# Fitting a minibinder to an archaeal DUF3227 protein

How does a small protein grip a mostly helical surface where leucine, valine and phenylalanine lie among charged and polar groups? It has to cover the oily parts without stranding the polar ones away from water. That is the problem posed by this site on a DUF3227 domain-containing protein from Candidatus Bathyarchaeota archaeon.

The target, possibly one domain of the full protein: MSETDFKSSIMKCIDSGLDVLGDVSKQVVYSYLAQNQLSKEMIPDEPWKFTETLKSLFGRGEEVLEKTIVTELKRTFNITSGGGMLVEILAAVRLRKGSVGQGREIHGLTRKSRGSVGVS

The starting binder, 75 residues in three helices: SEEELINYLLKILKREMRKFYDELPDVFDELFDDDDDDDDDDRRRRRRLRRLLRRELRDIQRSMEEAAREYLRRQ

The predicted pose of the binder on its target:
């Protein structure tokens, strides 16, 4: 799978995840991202900026959209582990691309975050 | 103008998404946790919660479509 095809598949998942809001809302979200210097083609390369920009708009409501996108990514790339943040899933997907001929499942995506229960 | 429409819709979407999240149950994160050890009752509960989520998101979709129509009708 070429890098261009890979990014296209990732964007298809992001687009499908955002469809839960409907077409009007999806267009508004993409316009907001563009206003914040994040064009569609940049999203697969800058998932942290994507999530932070959506958090600036929706606050914790961003978690809903992130979860829908993660679900689409797990389905598309056959990730069987539960949970995971968008950034972690995309990093795991890119590692799998580097080992495509081995047929390995991706593990460790559900690993417990140390201290991520929100308190230090 | 198109920019004015987008900014208007952005304000409404922001409000609807923040309200939506405040109204969801605290166990929402479990909705997407697909554990191989899950029994049939856990799977049925998650399917029911996913159905509720889709319904709420569809309500936001309708609100945004209506807002767009109202804005354009007033122009």
């Amino acid at each position: 799978m070429s890098e261009t095809d890979f990014k296209s598949s990732i964007m298809k998942c992001i687009d499908s995840g955002l469809d839960v809001l409907g077409d009007v809302s999806k267009q508004v979200v993409y316009s907001y991202l563009a206003q914040n210097q994040l064009s569609k083609e940049m999203i697969p390369d800058e998932p942290w900026k994507f999530t932070e920009t959506l958090k600036s708009l929706f606050g914790r409501g961003e978690e809903v959209l992130e979860k829908t996108i993660v679900t689409e990514l797990k389905r598309t790339f056959n990730i069987t582990s539960g949970g995971g943040m968008l950034v972690e899933i995309l990093a795991a997907v890119r590692l799998r691309k580097g080992s495509v001929g081995q047929g390995r499942e991706i593990h460790g995506l559900t690993r417990k975050s140390r201290g991520s229960v929100g308190v230090s | 103008s198109e920019e004015e429409l987008i900014n208007y819709l952005l304000k409404i979407l922001k409000r609807e998404m923040r309200k939506f999240y405040d109204e969801l149950p605290d166990v929402f994160d479990e909705l997407f946790d697909d554990d191989d050890d899950d029994d049939d009752d856990d799977r049925r509960r998650r399917r029911r919660l996913r159905r509720l989520l889709r319904r709420e998101l569809r309500d936001i979709q309708r609100s945004m479509e209506e807002a767009a129509r109202e804005y354009l009708r007033r122009q």

All structures and binding effects here are computed predictions, not measurements. Each variant is compared with the parent sequence, the best design up to that point, and all substitutions are in the binder.

## Met17→Gln

What does a polar side chain of similar length do in the first helix?

Prediction: The modelled interface deteriorates sharply. Met17 rests against target Leu21, Phe58, Gly61 and Leu65, whereas the variant finds no reliable binding position. An amide probably gives up its water here with little to hydrogen-bond to in return.

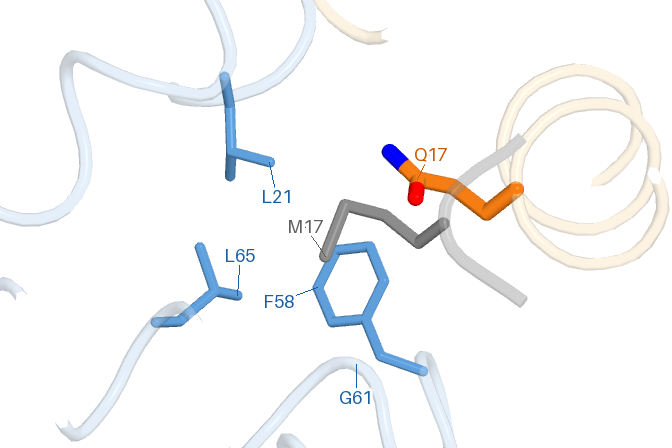
Met17→Gln beside target Leu21, Phe58, Gly61 and Leu65, with the old side chain gray, the new one orange and target residues blue. The close-ups each come from a single predicted structure, whose polar contacts are dashed; the description keeps to bonds found in a majority of the models.

## Asn7→Phe + Leu9→Val

How does the first helix take one larger and one smaller side chain?

Prediction: Binding is predicted to be far weaker. In the parent, Asn7 grazes target Gln35 and Leu9 leans on target Val28; the variant cannot be placed with confidence. Valine may fall short of Val28, though either substitution could be responsible.

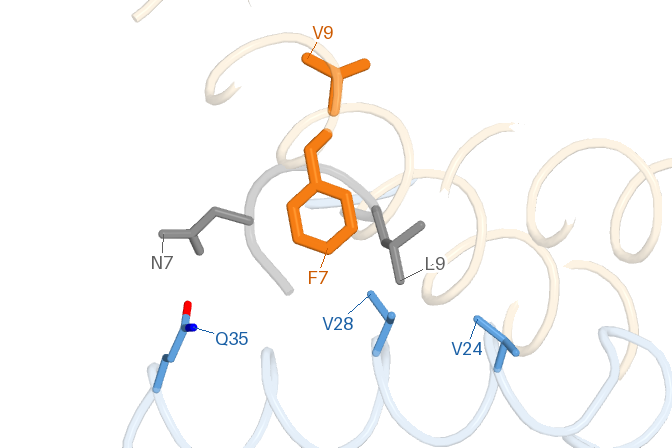
Asn7→Phe and Leu9→Val, overlaid on the parent's pose, near target Val24, Val28 and Gln35.

## Leu13→Ile + Leu24→Val

What if two first-helix leucines become β-branched, forking next to the backbone?

Prediction: Predicted binding is greatly reduced. Leu13 normally meets target Ser25 and Phe58, while Leu24 only brushes target Val64. The variant's placement is uncertain. β-branching suits helices less well, which could matter at either position.

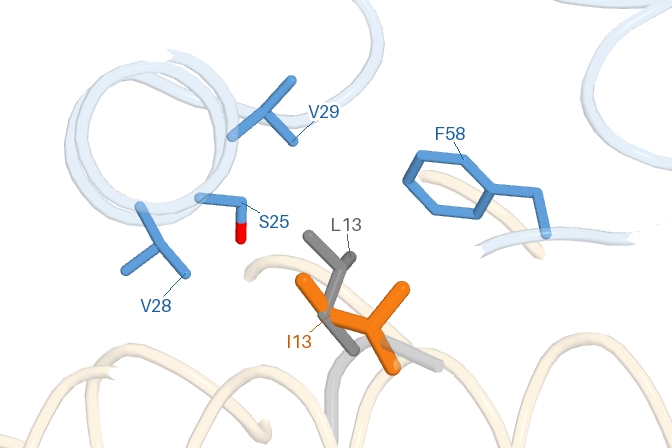
Leu13→Ile near target Ser25, Val28, Val29 and Phe58.

## Leu13→Met + Glu65→Val

How does flexible methionine fare alongside a third-helix valine?

Prediction: The pair is predicted to diminish binding severely. No dependable arrangement replaces the contacts of Leu13 with target Ser25 and Phe58, or of Glu65 with target Val24. Both newcomers are hydrophobic, so oiliness alone seems insufficient.

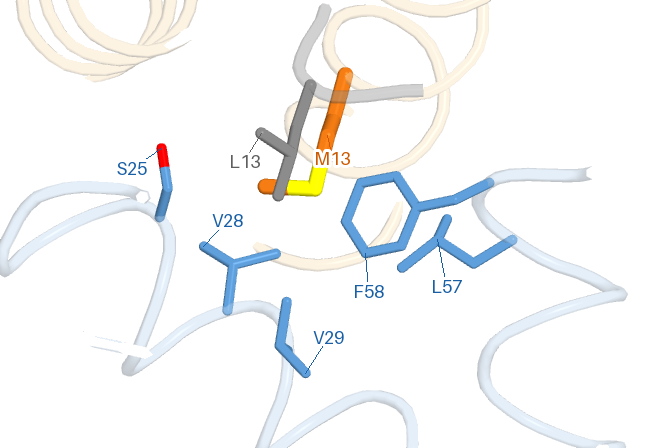
Leu13→Met near target Ser25, Val28, Val29, Leu57 and Phe58.

## Leu13→Phe + Asp34→Thr

What about a ring at position 13, with one less charge in a loop?

Prediction: This variant is predicted to bind much more weakly. It has no well-defined docking position. Asp34 makes no lasting target contact in the parent, so suspicion falls on the ring crowding target Ser25 and Phe58. Leucine's shape probably matters, although every replacement for Leu13 comes with a second substitution.

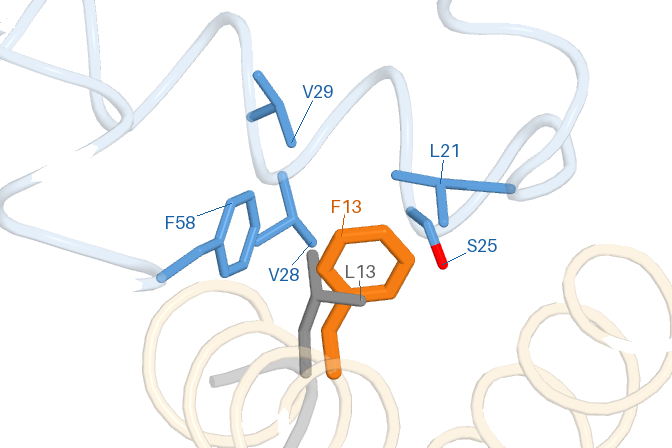
Leu13→Phe, overlaid on the parent's pose, near target Leu21, Ser25, Val28, Val29 and Phe58.

## Met17→Leu

What happens when position 17 stays hydrophobic but gains a branch?

Prediction: Predicted binding is reduced. The loss is milder than with glutamine, but the binder again lacks a trustworthy placement. Methionine's slender, flexible chain may fit among target Leu21, Phe58, Gly61 and Leu65 in a way leucine cannot.

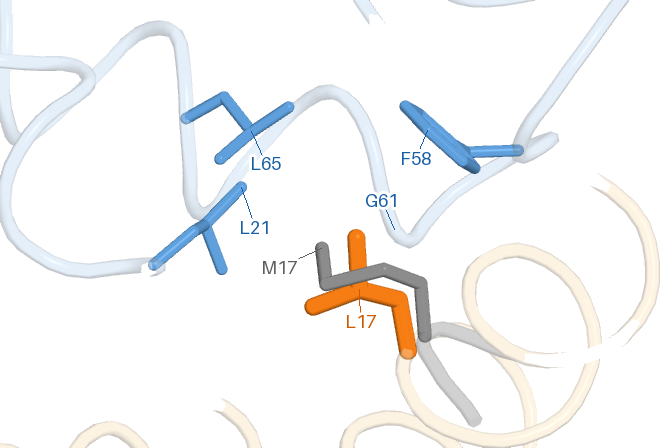
Met17→Leu beside target Leu21, Phe58, Gly61 and Leu65.

## Glu3→Gln + Leu57→Phe

What comes of removing an N-terminal charge and adding a third-helix ring?

Prediction: The modelled interface improves. Binder Leu57 touches only target Val20, whereas Phe57 also reaches target Leu21 and Val64. Gln3 skims target Gln35, where Glu3 had no steady partner, and binder Tyr21 no longer lies against target Glu63. Wider hydrophobic coverage is a plausible cause, though the substitutions are not tested separately. Both enter the parent sequence.

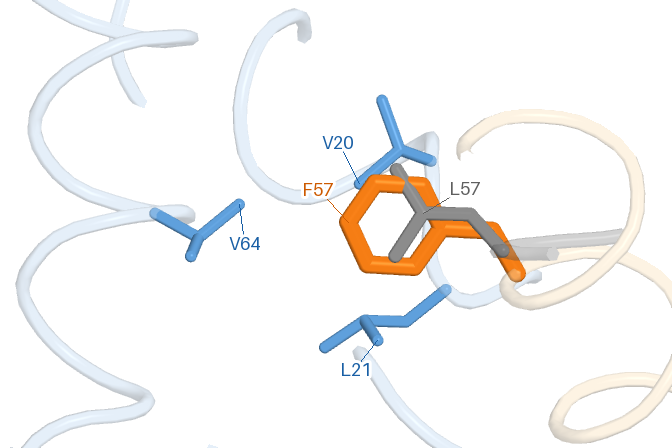
Leu57→Phe near target Val20, Leu21 and Val64.

## Leu10→Phe + Met17→Ile

How do two hydrophobic swaps in the first helix play out?

Prediction: The variant is predicted to bind more weakly. Phe10 keeps leucine's partners, target Val28, Tyr32 and Leu57, and Ile17 keeps all of methionine's. The contacts therefore do not explain the loss. A poorer fit at position 17 would echo the leucine result, but Phe10 may contribute.

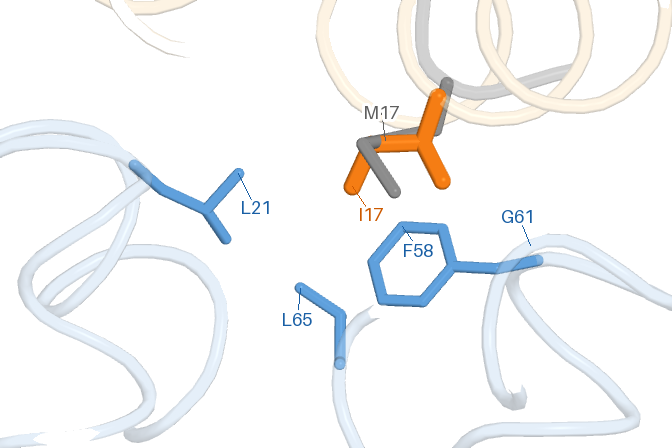
Met17→Ile beside target Leu21, Phe58, Gly61 and Leu65.

## Lys14→Leu

What does trading a first-helix charge for hydrocarbon do?

Prediction: The modelled interface deteriorates badly. Lys14 lies against target Leu57, so leucine might seem a natural partner, yet no convincing complex emerges. Lysine may offer its long carbon chain to the target while keeping its charged tip in water, a combination leucine lacks.

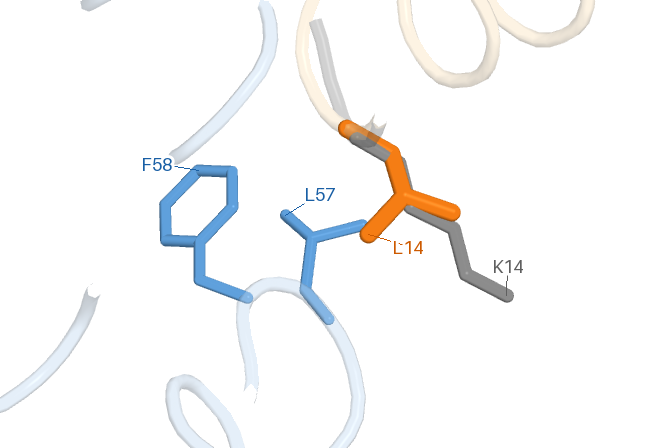
Lys14→Leu, overlaid on the parent's pose, near target Leu57 and Phe58.

## Leu10→Lys

And the reverse swap, one helical turn earlier?

Prediction: Predicted binding is strongly reduced. Lys10 still reaches target Tyr32 and Leu57 but loses leucine's contact with target Val28. Placing a charge among these largely nonpolar side chains probably adds to the cost.

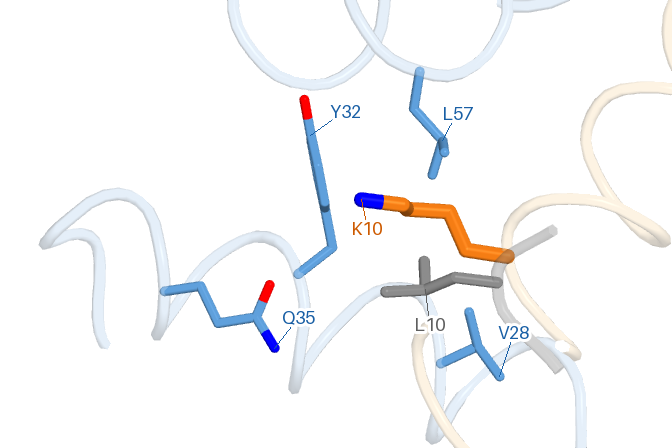
Leu10→Lys near target Val28, Tyr32, Gln35 and Leu57.

## Phe57→Ile

How does isoleucine compare with the third-helix ring?

Prediction: The substitution is predicted to diminish binding greatly. Phe57 spans target Val20, Leu21 and Val64, but with isoleucine the binder has no secure placement. The smaller side chain likely cannot bridge that patch, supporting a role for the ring in the earlier gain.

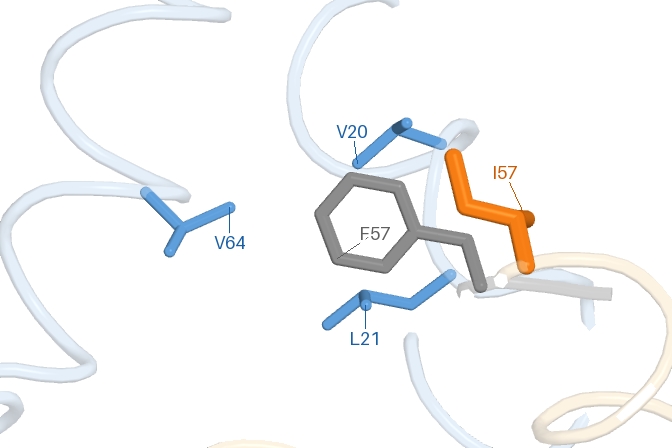
Phe57→Ile near target Val20, Leu21 and Val64.

## Tyr21→Trp

What follows when a first-helix aromatic grows and loses its hydroxyl?

Prediction: The variant is predicted to bind more tightly. Trp21 covers target Arg60, Gly61 and Val64 as tyrosine does, but gives up the hydrogen bond to Arg60. Binder Arg18 gains hydrogen bonds to the backbone of target Ser56 and Leu57, while binder Phe20 loses target Val64 and binder Gln61 loses target Leu21.

Glycine has no side chain, so target Gly61 may leave room for a broad ring to lie flat. Trp21 is carried forward.

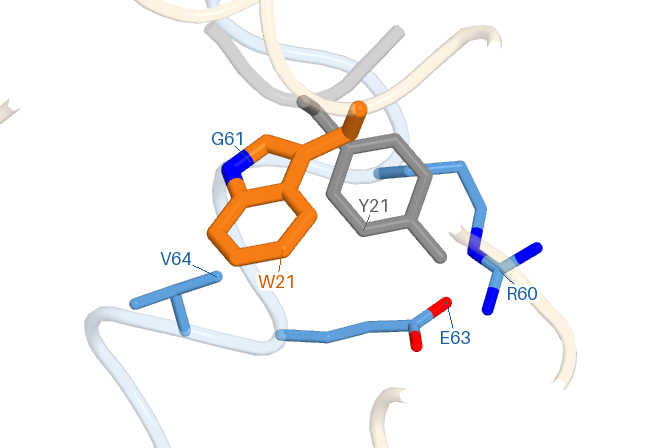
Tyr21→Trp near target Arg60, Gly61, Glu63 and Val64.

## Pro25→Ala

What is the effect of replacing the first helix's proline?

Prediction: Predicted binding is improved. Pro25 only just reaches target Arg60, and Ala25 has no persistent target contact. Elsewhere, binder Phe20 regains target Val64 and binder Ile60 meets target Leu21. The benefit seems indirect: alanine restores a backbone NH and favors helices, perhaps letting other side chains settle. Ala25 joins the parent sequence.

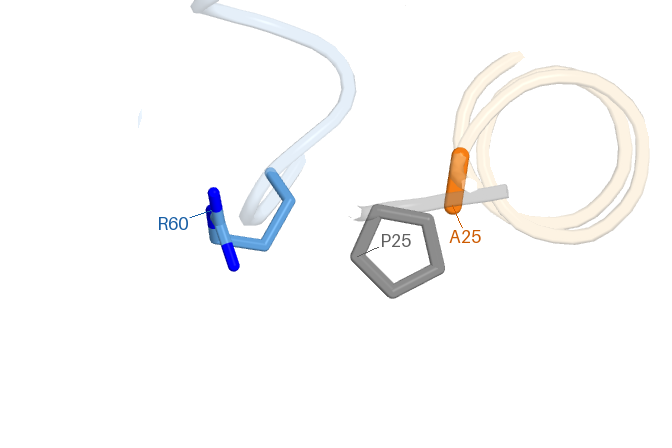
Pro25→Ala near target Arg60.

## Ile6→Met

What does a longer, unbranched side chain do early in the first helix?

Prediction: Predicted binding is essentially unchanged. Met6 keeps isoleucine's contact with target Ser31 and adds target Val28. Binder Leu9 and Leu10 already cover that valine, perhaps leaving little to gain. Ile6 stays.

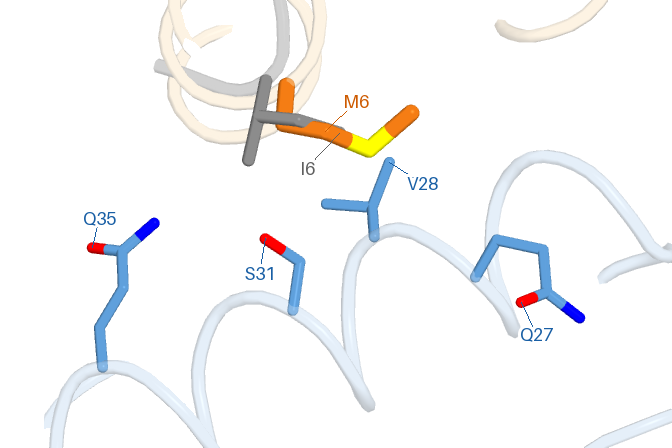
Ile6→Met near target Gln27, Val28, Ser31 and Gln35.

## Arg50→Glu + Gln61→Asp

How do two new acids in the third helix fare?

Prediction: The modelled interface deteriorates greatly. Position 50 has no regular target partner before or after. In this parent, Gln61 touches target Leu21 and Gly22, but the shorter Asp61 keeps only Gly22. Binder Phe20 and Ile60 lose their holds on target Val64 and Leu21, respectively, although binder Glu65 picks up target Val24.

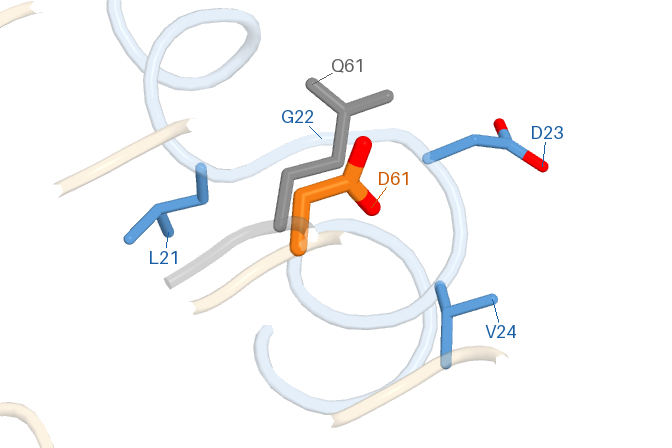
Gln61→Asp near target Leu21, Gly22, Asp23 and Val24.

## Arg50→Glu

What does the charge reversal do alone?

Prediction: Modelled binding stays about the same. Neither side chain engages the target, and the parent is retained. This points to Asp61 as the cause of the preceding loss, perhaps because it puts a short, charged group beside target Leu21 and near the like charge of target Asp23.

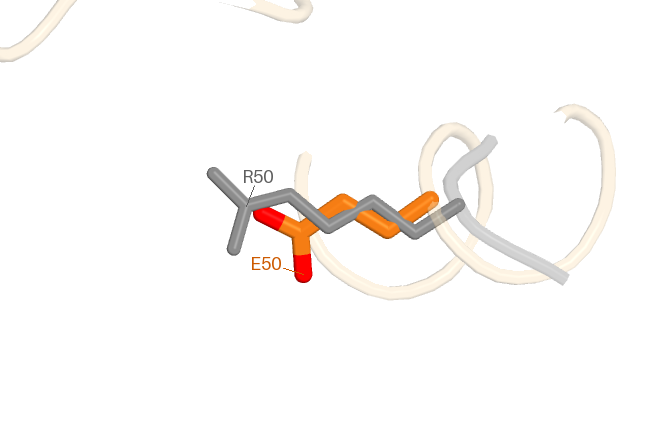
Arg50→Glu, with no target residue close enough to be drawn.

## Phe28→Leu + Gln61→Asp

What if that aspartate accompanies a smaller second-helix side chain?

Prediction: The pair is predicted to bind far more weakly. Phe28 lies against target Glu63, Val64 and Lys67, none of which Leu28 holds, and Asp61 again keeps only target Gly22. Binder Met17 loses target Leu21 and Leu65, and binder Phe20 loses target Val64.

New contacts do not compensate: binder Asn7 hydrogen-bonds to target Gln35, binder Asp29 forms a salt bridge with target Arg60, and binder Met64 meets target Val28. With Asp61 present, leucine's share of the loss is unclear.

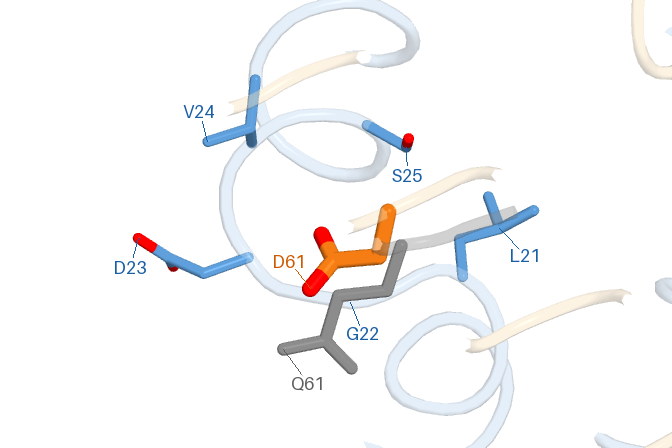
Gln61→Asp near target Leu21, Gly22, Asp23, Val24 and Ser25.

## Arg18→Met + Phe28→Trp

How does an uncharged position 18 combine with a larger ring at 28?

Prediction: Predicted binding shows no clear change. Met18 loses arginine's hydrogen bonds to the backbone of target Ser56 and Leu57 and only brushes target Phe58. Trp28 keeps target Val64 and Lys67 but not Glu63, and binder Trp21 loses target Gly61. Both substitutions may be tolerated, or their effects may cancel. Neither is kept.

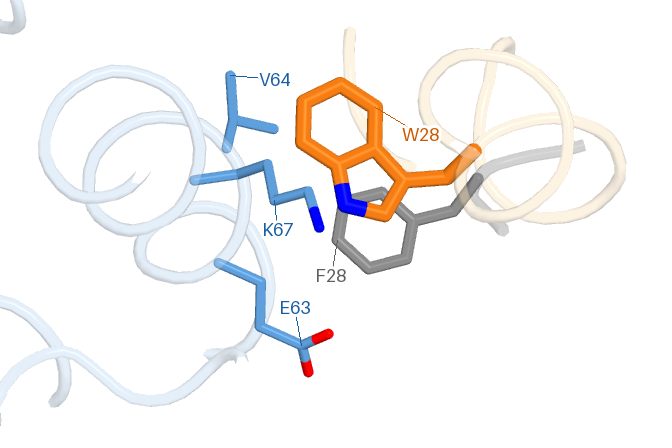
Phe28→Trp near target Glu63, Val64 and Lys67.

## The final design

The best design carries Glu3→Gln + Tyr21→Trp + Pro25→Ala + Leu57→Phe. It is predicted to bind much more tightly than the start, with a confidently modelled interface.

Its sequence: SEQELINYLLKILKREMRKFWDELADVFDELFDDDDDDDDDDRRRRRRLRRLLRREFRDIQRSMEEAAREYLRRQ

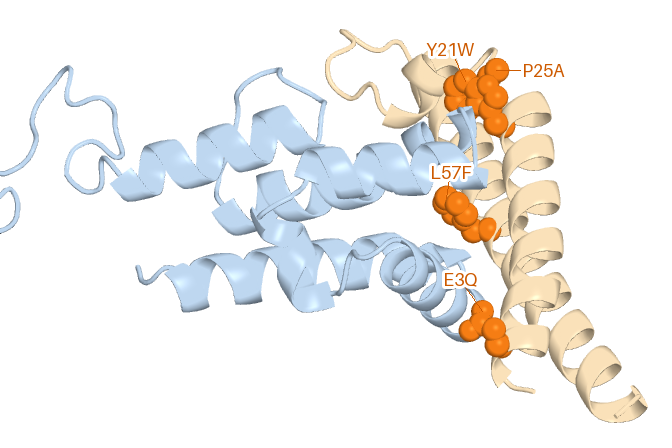
The final complex, with the target pale blue, the binder pale orange and side chains that differ from the start as orange spheres.

## What this target wants

The predictions favor a hydrophobic stripe of well-fitted shapes along the binder's first helix. Leu9 and Leu10 cover target Val28, Leu13 meets target Ser25 and Phe58, and flexible Met17 reaches target Leu21 and Leu65. Long Lys14 is preferred over leucine beside target Leu57.

Broad rings are favored at binder position 21, over target Arg60 and Gly61, and at 57, across target Val20, Leu21 and Val64. An aromatic at 28 maintains contact with target Val64 and Lys67, while neutral glutamine suits 61 and alanine is preferred to proline at 25. Positions 6 and 50 appear more forgiving.

The predictions argue against a polar or branched side chain at binder position 17, lysine at 10, isoleucine at 57 and aspartate at 61, and they suggest caution in replacing Leu13. Across this site, they favor side chains that match the surface in shape and reach as well as in hydrophobicity.